Substitutions in a minibinder against a class II glutamine amidotransferase

The target was a class II glutamine amidotransferase from Gammaproteobacteria, possibly one domain of it.

Target sequence: VCLSNTHPFVRELWGRNWCFAHNGQLAEFSPSVTFYRPVGVTDSEAAFCDLLNRVREAFPEPVEVEQLLPTLIQACTEYRSKGVFNCLLSDGDWLFCFCS

Starting binder: MNFYEEFYFNLKKSKKFKFSEKFQLKLIKELAESGLKSAEELVKKMIEIIKNDLGELLKEEADDGEEVLDDIIDELEKYLKELES

Predicted complex (target, then binder):
Amino acid sequence: VCLSNTHPFVRELWGRNWCFAHNGQLAEFSPSVTFYRPVGVTDSEAAFCDLLNRVREAFPEPVEVEQLLPTLIQACTEYRSKGVFNCLLSDGDWLFCFCS
Amino acid sequence: MNFYEEFYFNLKKSKKFKFSEKFQLKLIKELAESGLKSAEELVKKMIEIIKNDLGELLKEEADDGEEVLDDIIDELEKYLKELES
């Protein structure tokens, strides 16, 4: 396990702290950079920002987990198609895990 | 075709308690460092981390922190039992 590549990232959405850790590498990844933009150069941070952009654009205001989950699954499925993608994500209320 | 295994768990058991950034970061970091490969292994590790490393933080951050801790552990142990059956 490489800790430098899986350092938790934190961003704010809906007044909550969202925390993300990822292990893997993504190829041919073209992330959205609308509301959340990476500060560093890692694919992990880029995927996190892209994920939050998808959520923010689909749901500008908080929604229940049942509405949120399909958006998270769709994003993570797409990332997995581009490489190794295993992640942990928390929005403060829920812990989500996408493991292969 | 199979996609991926997914697991999600409600970290918040009480409306009175909101998990701090410290709690979230510590939990996520320790889980990520474990290299977990299944929901069963993840839940076992969550129980360990929460009991051993985060219990004092929960007690410090909420008046009913022991009840919150007990409730979270009870729910995780129940879920683990379902995974093992």
């Amino acid at each position: 396990v490489c800790l430098s590549n899986t350092h938790p990232f934190v961003r704010e959405l809906w007044g909550r702290n969202w925390c993300f850790a990822h292990n893997g590498q993504l190829a041919e990844f073209s992330p959205s950079v609308t509301f959340y933009r990476p500060v560093g150069v890692t694919d992990s941070e880029a995927a996190f920002c892209d994920l939050l952009n998808r959520v923010r654009e689909a749901f500008p205001e908080p929604v229940e987990v049942e509405q949120l989950l399909p958006t998270l699954i769709q994003a993570c499925t797409e990332y997995r198609s581009k490489g190794v993608f295993n992640c942990l994500l928390s929005d403060g209320d829920w812990l989500f895990c996408f493991c292969s | 075709m199979n996609f991926y295994e997914e697991f999600y768990f409600n970290l918040k058991k009480s409306k009175k308690f909101k998990f701090s950034e410290k709690f979230q970061l510590k939990l996520i970091k320790e889980l990520a460092e474990s290299g977990l490969k299944s929901a069963e292994e993840l839940v076992k590790k969550m129980i360990e981390i929460i009991k051993n490393d985060l219990g004092e933080l929960l007690k410090e951050e909420a008046d009913d922190g022991e009840e919150v801790l007990d409730d979270i552990i009870d729910e995780l142990e129940k879920y683990l039992k379902e995974l093992e059956s």

All structures and binding effects described here were computed, and none was measured.

1. Tyr8→Phe + Phe19→Leu. Tyr8, on the binder's strand, lay against target Val65, Leu69, Trp94 and Phe96, while Phe19, in a loop, grazed target Gly92. Predicted binding was essentially unchanged, so the starting design remained the incumbent. Phe8 traded target Val65 for Phe98, and Leu19 made no lasting contact. The tyrosine hydroxyl seemed dispensable on this hydrophobic patch.

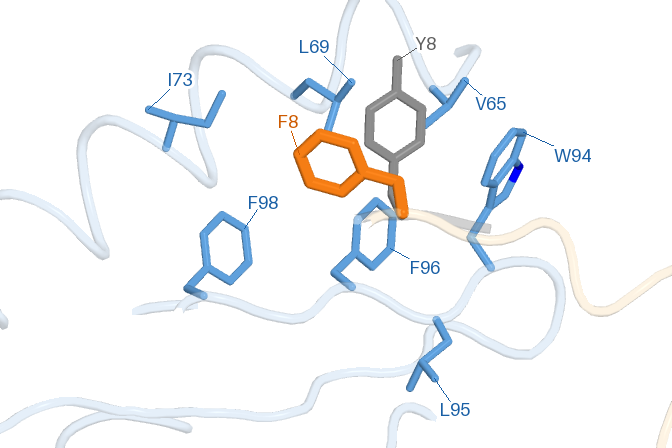
Tyr8→Phe near target Leu69, Trp94 and Phe96, with the old side chain gray, the new one orange and target residues blue. Dashes in these pictures mark polar contacts in a single prediction; the description keeps to bonds found in a majority of the models.

2. Leu11→Ile + Leu31→Tyr + Leu36→Gln. Leu11 had a backbone hydrogen bond to target Asp93 and touched Trp94 and Leu95. Leu31 brushed target Leu88 and Leu95, and Leu36 brushed Cys99. The set was predicted to weaken binding and was dropped. Tyr31 and Gln36 both hydrogen-bonded to target Asn23, but the binder shifted, Ile11 lost target Trp94, and binder Lys12 lost its backbone bond to Asp93. The new polar contacts may not have repaid that disturbance.

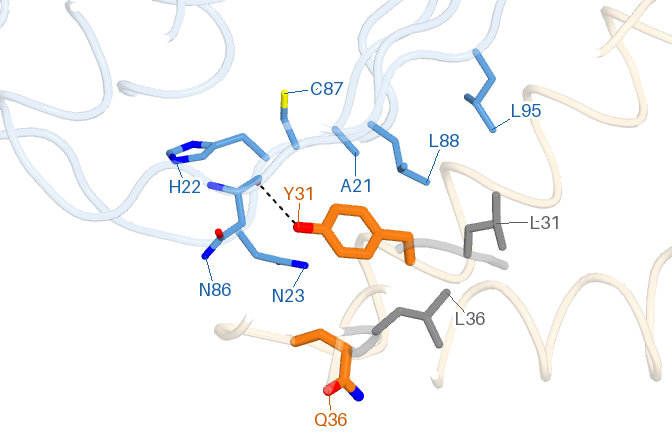
Leu31→Tyr and Leu36→Gln near target Ala21, Asn23, Asn86 and Leu88.

3. Glu5→Asp + Glu21→Lys. Glu5 paired backbone to backbone with target Cys99, and Glu21, on the binder's first helix, hydrogen-bonded to target Asn17. The complex was predicted to be about as stable as before, and the incumbent stayed. Asp5 kept the pairing, which needs no side-chain atoms, and Lys21 rested against target Val10 and Asn17. Neither glutamate looked essential.

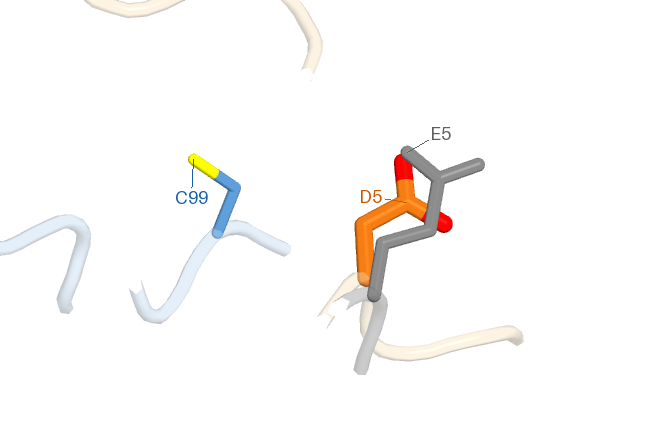
Glu5→Asp beside target Cys99.

4. Glu6→Ile + Tyr8→Ile + Phe9→Glu. On the binder's strand, Glu6 touched target Ile73, Tyr8 covered the patch around Trp94 and Phe96, and Phe9 paired its backbone with Leu95. These substitutions were predicted to destabilize the complex severely and were discarded. The variant could not be placed reliably, so no contacts explain the result. Removing both aromatic rings and putting a charge in place of one may have undermined the strand.

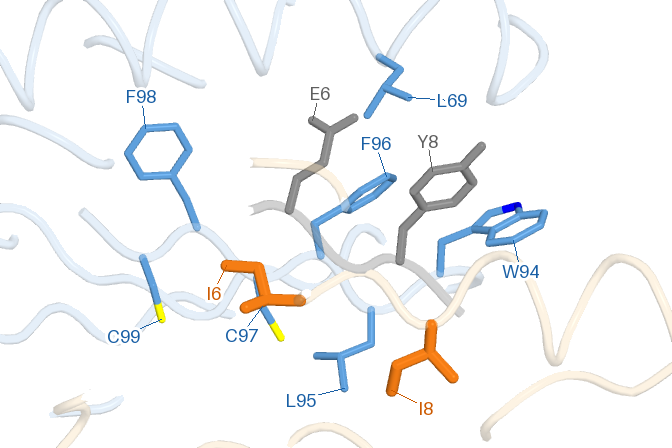
Tyr8→Ile and Glu6→Ile with target Leu69 and Trp94 through Cys99.

5. Lys18→Arg + Leu36→Phe. Both sat in binder loops, where Lys18 had no stable partner and Leu36 only skimmed target Cys99. The pair was predicted to strengthen binding and became the incumbent. Arg18 formed a salt bridge with target Asp93 and lay against Gly92 and Arg16, despite the latter's like charge. Phe36 covered target Leu88, Cys97 and Cys99. Arginine's broad charged tip and phenylalanine's larger nonpolar face both plausibly helped, though their shares could not be separated.

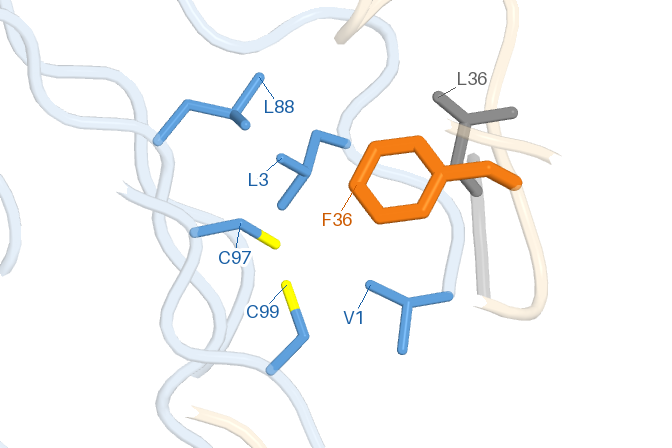
Leu36→Phe near target Leu88, Cys97 and Cys99.

6. Leu11→Phe + Arg18→Trp + Leu31→Asp. Leu11 lay along target Asp93, Trp94 and Leu95, Arg18 bridged to Asp93, and Leu31 touched Leu88. Binding was predicted to weaken drastically, and none was kept. No dependable pose emerged. Tryptophan cannot form the salt bridge, and aspartate would be costly to bury against a leucine, so either could have been responsible.

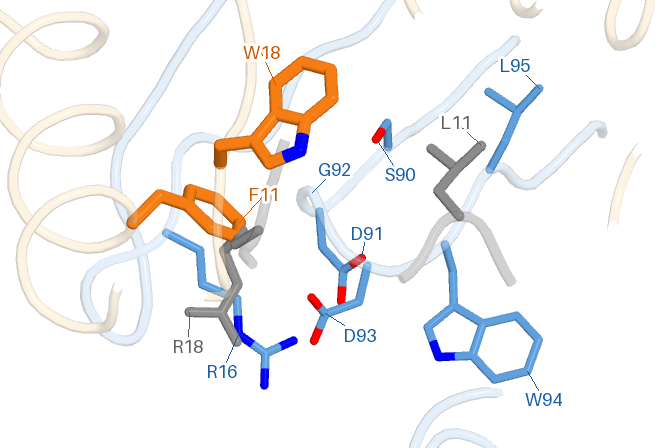
Arg18→Trp and Leu11→Phe laid onto the incumbent's pose, near target Arg16, Asp93 and Leu95.

7. Met1→Gln + Phe3→Met + Ala32→Thr. In the incumbent, Met1 touched target Ser100, Phe3 touched Arg80, Cys99 and Ser100, and Ala32 lightly met Ala21 and Leu88. The trio was predicted to destabilize the complex and was set aside. Gln1 and Met3 held no steady contacts, Thr32 remained marginal, and binder Phe36 lost target Cys99. A looser N-terminus may have contributed, although binder Tyr4 and Glu5 gained contacts.

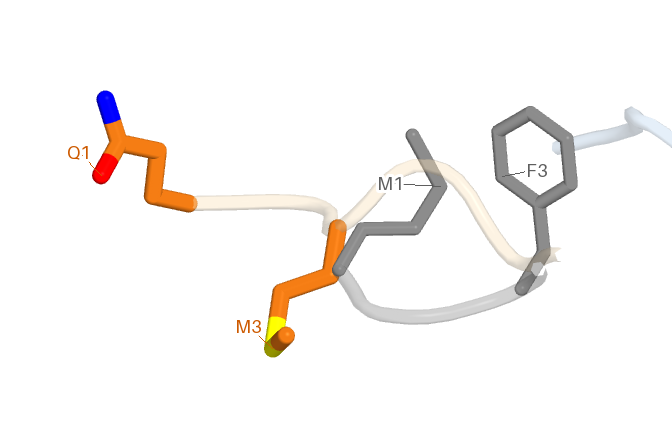
Phe3→Met and Met1→Gln, with the old binder laid onto the new pose and no target residue close enough to draw.

8. Glu6→Val + Phe19→Leu + Glu21→Ala. Glu6 had no consistent contact at this stage, Phe19 made a backbone hydrogen bond to target Gly92, and Glu21 touched target Val10 and Asn17. Together they were predicted to stabilize the complex, and all were carried forward. Val6 met target Phe98, and binder Glu5 regained its backbone bond to Cys99, while Leu19 and Ala21 touched less than their predecessors. Valine, which favors strands and suits a nonpolar neighbor, was a likely contributor, but it was not tested alone.

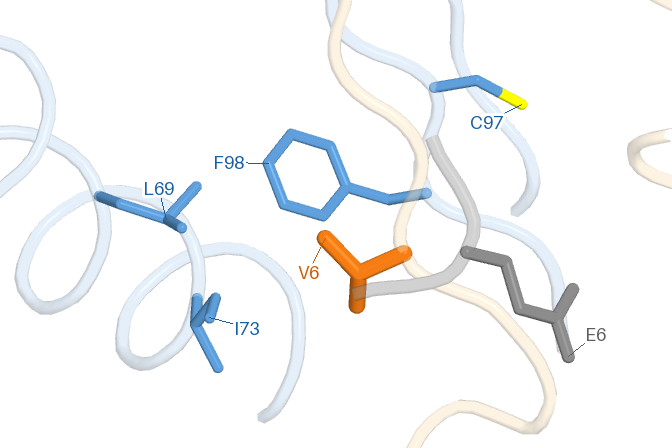
Glu6→Val near target Leu69, Ile73 and Phe98, with the old binder laid onto the new pose.

9. Val6→His + Leu11→Val + Leu19→Phe. Val6 rested on target Phe98, Leu11 bonded to the Asp93 backbone and touched Trp94 and Leu95, and Leu19 grazed Gly92. The incumbent stood, as this variant was predicted to weaken binding. His6 lost target Phe98, Val11 lost steady contact altogether, and binder Lys12 let go of Asp93. Phe19 recovered the backbone bond to target Gly92, which apparently could not offset losses at both ends of the strand.

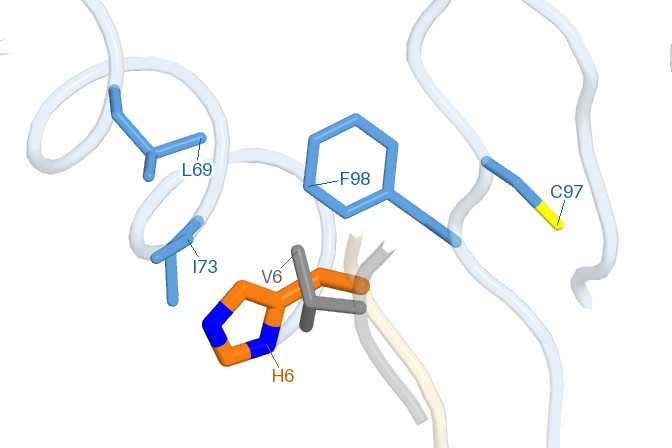
Val6→His near target Leu69, Ile73, Cys97 and Phe98.

10. Lys29→Asn + Ala32→Ser. On the first helix, Lys29 touched target Pro8 and Ala32 touched target Thr6. The pair made no appreciable difference to predicted binding and was not adopted. Asn29 still reached target Pro8, and Ser32 just brushed Ala21 and Leu88. Position 29 did not seem to need its charge, and one small residue served about as well as another at 32.

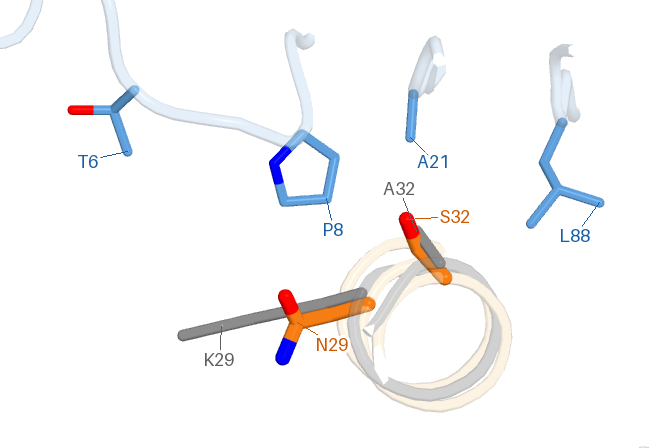
Ala32→Ser and Lys29→Asn near target Thr6, Pro8, Ala21 and Leu88.

11. Tyr8→Ile + Leu19→Tyr. Tyr8 spanned target Val65, Leu69, Trp94 and Phe96, and Leu19 had only slight contact with Gly92. This was predicted to weaken binding sharply and was rejected. Ile8 kept target Trp94 and Phe96 but fell short of the helix bearing Val65 and Leu69. Tyr19 found no partner, and binder Arg18 drew away from target Arg16 and Gly92. With rounds 1 and 4, this suggested that position 8 needs a ring's reach, though Tyr19 may have shared the cost.

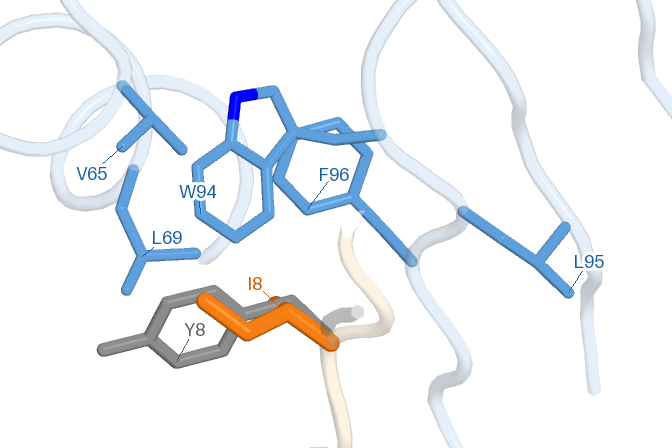
Tyr8→Ile among target Val65, Leu69, Trp94 and Phe96.

12. Leu11→Phe + Ala32→Ile. Leu11 bonded to the backbone of target Asp93 and touched Trp94 and Leu95, while Ala32 reached only Thr6. The two were predicted to stabilize the complex, giving a new incumbent. Phe11 kept target Asp93 and Leu95 but gave up Trp94. Ile32 settled against target Ala21, His22, Asn23 and Leu88, probably filling space that alanine, serine and threonine had left open. Phe11's presence here also made it an unlikely sole cause of the loss in round 6.

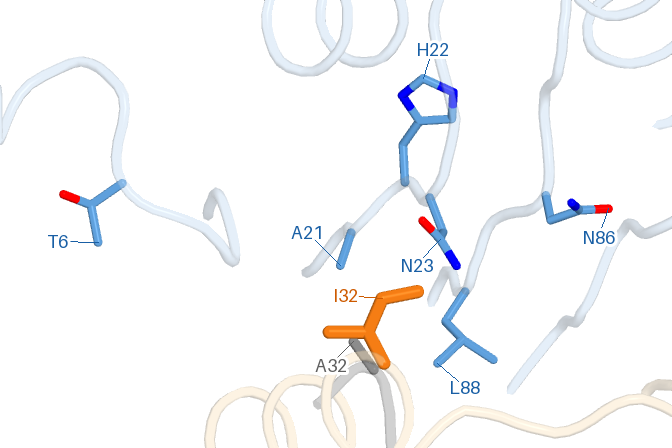
Ala32→Ile near target Ala21, His22, Asn23 and Leu88.

13. Phe11→Leu + Leu42→Val. Phe11 held the backbone bond to target Asp93 and touched Leu95, and Leu42, on the binder's second helix, lay against target Cys97. Binding was predicted to weaken, so both were dropped. Leu11 regained target Trp94, but the shorter Val42 scarcely reached Cys97. Binder Lys12 also lost its salt bridge to target Asp93, and Leu19 its hold on Gly92. Either smaller side chain could have loosened the fit.

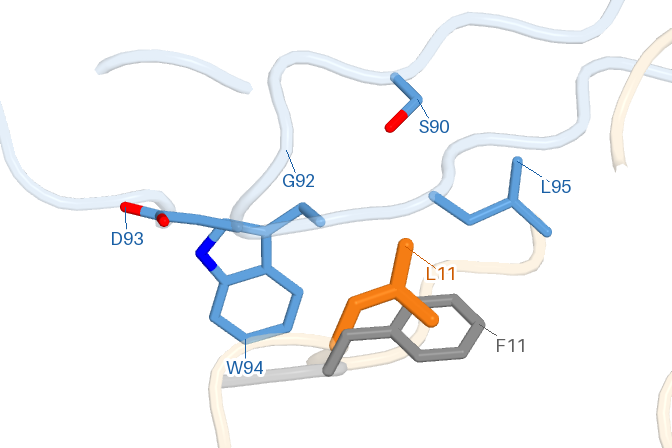
Phe11→Leu near target Gly92, Asp93, Trp94 and Leu95.

14. Gln24→Thr + Ile28→Trp. From the first helix, Gln24 hydrogen-bonded to target Ser90 and the Asn17 backbone, and Ile28 nestled among target Pro8, Cys19, Ala21, Leu88 and Leu95. The pair was predicted to destabilize the complex greatly and was not kept. Thr24 touched only target Cys19, with the hydrogen bonds gone, and Trp28 lost Cys19 and Leu95. Threonine was probably too short, and tryptophan too bulky to sit in the same hollow.

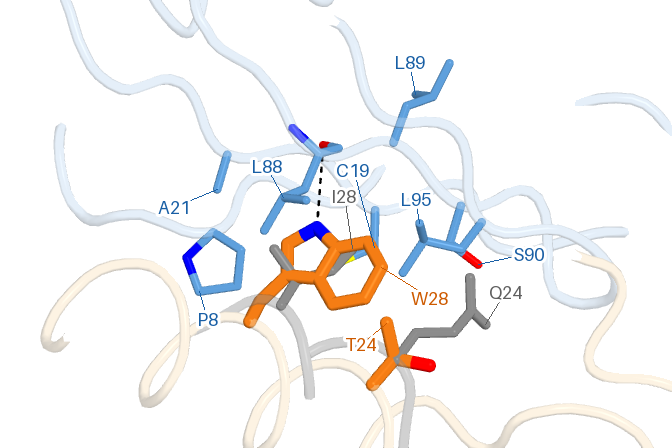
Ile28→Trp and Gln24→Thr near target Pro8, Cys19, Leu88 and Ser90.

15. Leu25→Phe + Ile28→Pro. Leu25 touched target Pro8 and Cys19, beside the hollow occupied by Ile28. The incumbent stayed, because these were predicted to weaken binding severely. The variant had no trustworthy pose from which to read contacts. Proline lacks the amide hydrogen needed in mid-helix and may have distorted this binding face, leaving the effect of Phe25 unknown.

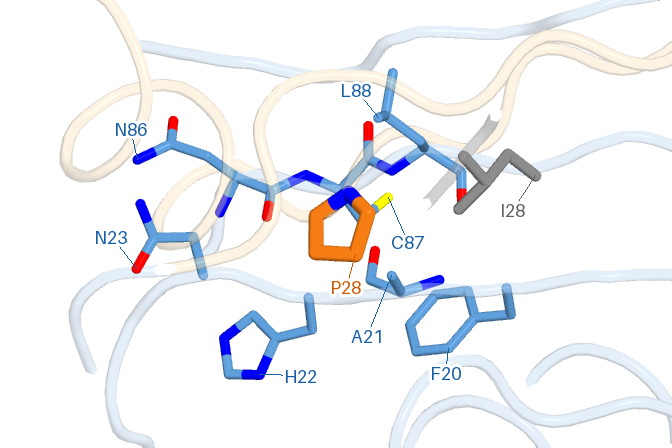
Ile28→Pro laid onto the incumbent's pose, near target Ala21, Asn23 and Leu88.

16. Arg18→His + Gln24→Leu. Arg18 formed the salt bridge to target Asp93, and Gln24 the hydrogen bonds to Asn17 and Ser90. Replacing them was predicted to destabilize the complex markedly, and the variant was discarded. His18 made only a hydrogen bond to target Asp93, Leu24 kept only Cys19, and binder Lys12 lost its backbone bond to Asp93. As in round 14, a large loss accompanied removal of the glutamine's amide, suggesting that its hydrogen bonds mattered.

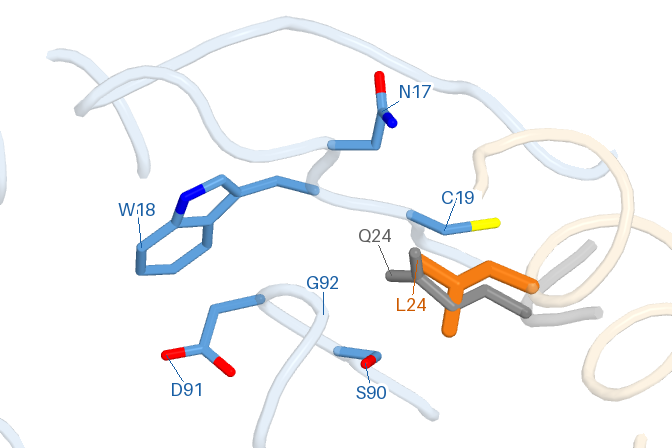
Gln24→Leu near target Asn17, Cys19, Ser90 and Gly92.

17. Tyr8→Phe + Arg18→Leu. Tyr8 lay against target Leu69, Trp94 and Phe96, and Arg18 against Arg16, Gly92 and Asp93. The pair was predicted to weaken binding and was not retained. Phe8 kept the patch and added target Val65, whereas Leu18 touched only Gly92. Since Phe8 had been tolerated in round 1, the lost salt bridge was the likelier cause.

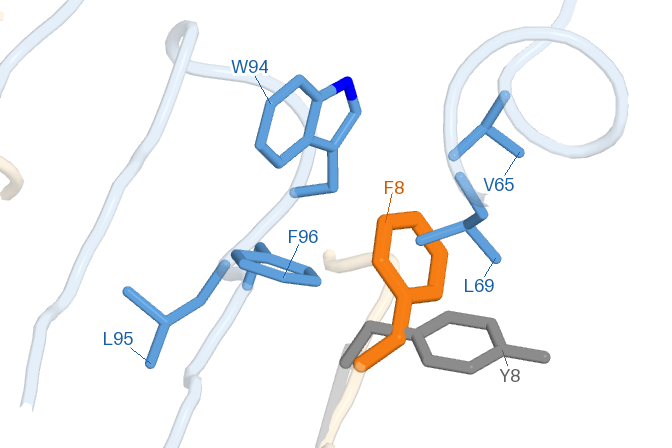
Tyr8→Phe among target Val65, Leu69, Trp94 and Phe96.

The best design was the incumbent from round 12, carrying Glu6→Val + Leu11→Phe + Lys18→Arg + Phe19→Leu + Glu21→Ala + Ala32→Ile + Leu36→Phe. It was predicted to bind far more strongly than the start, with a confidently modelled interface.

Final binder: MNFYEVFYFNFKKSKKFRLSAKFQLKLIKELIESGFKSAEELVKKMIEIIKNDLGELLKEEADDGEEVLDDIIDELEKYLKELES

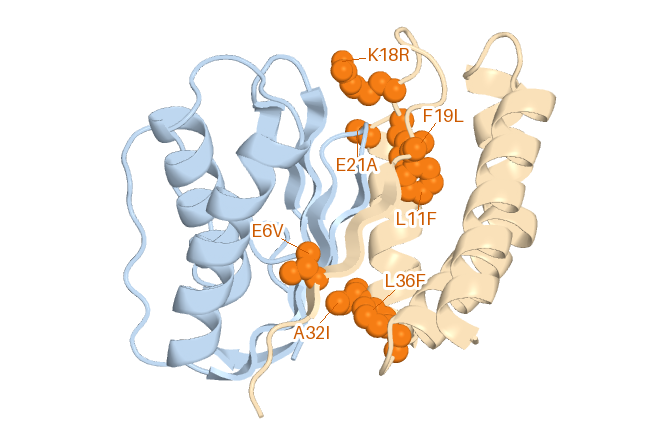
The final complex, with the target pale blue, the binder pale orange and side chains that differ from the start as orange spheres.

The predictions favored a binder whose residues 5 to 12 pair backbone to backbone with the target stretch from Asp93 to Cys99. Along it, they favored valine at 6 beside target Ile73 and Phe98, an aromatic ring at 8 over Leu69, Trp94 and Phe96, and phenylalanine or leucine at 11 against Leu95. The polar anchors were binder Arg18, opposite target Asp93, and Gln24, bonding to Asn17 and Ser90. The nonpolar surface around target Leu88 and Cys97 suited binder Ile28, Ile32, Phe36 and Leu42, while positions 5, 21 and 29 looked more permissive.

Because substitutions came in groups, the cautions are also inferences. The predictions argued against β-branched residues at 8 or 11, giving up the charge at 18 or the amide at 24, tryptophan or proline at 28, polar groups at 31, and shortening 42.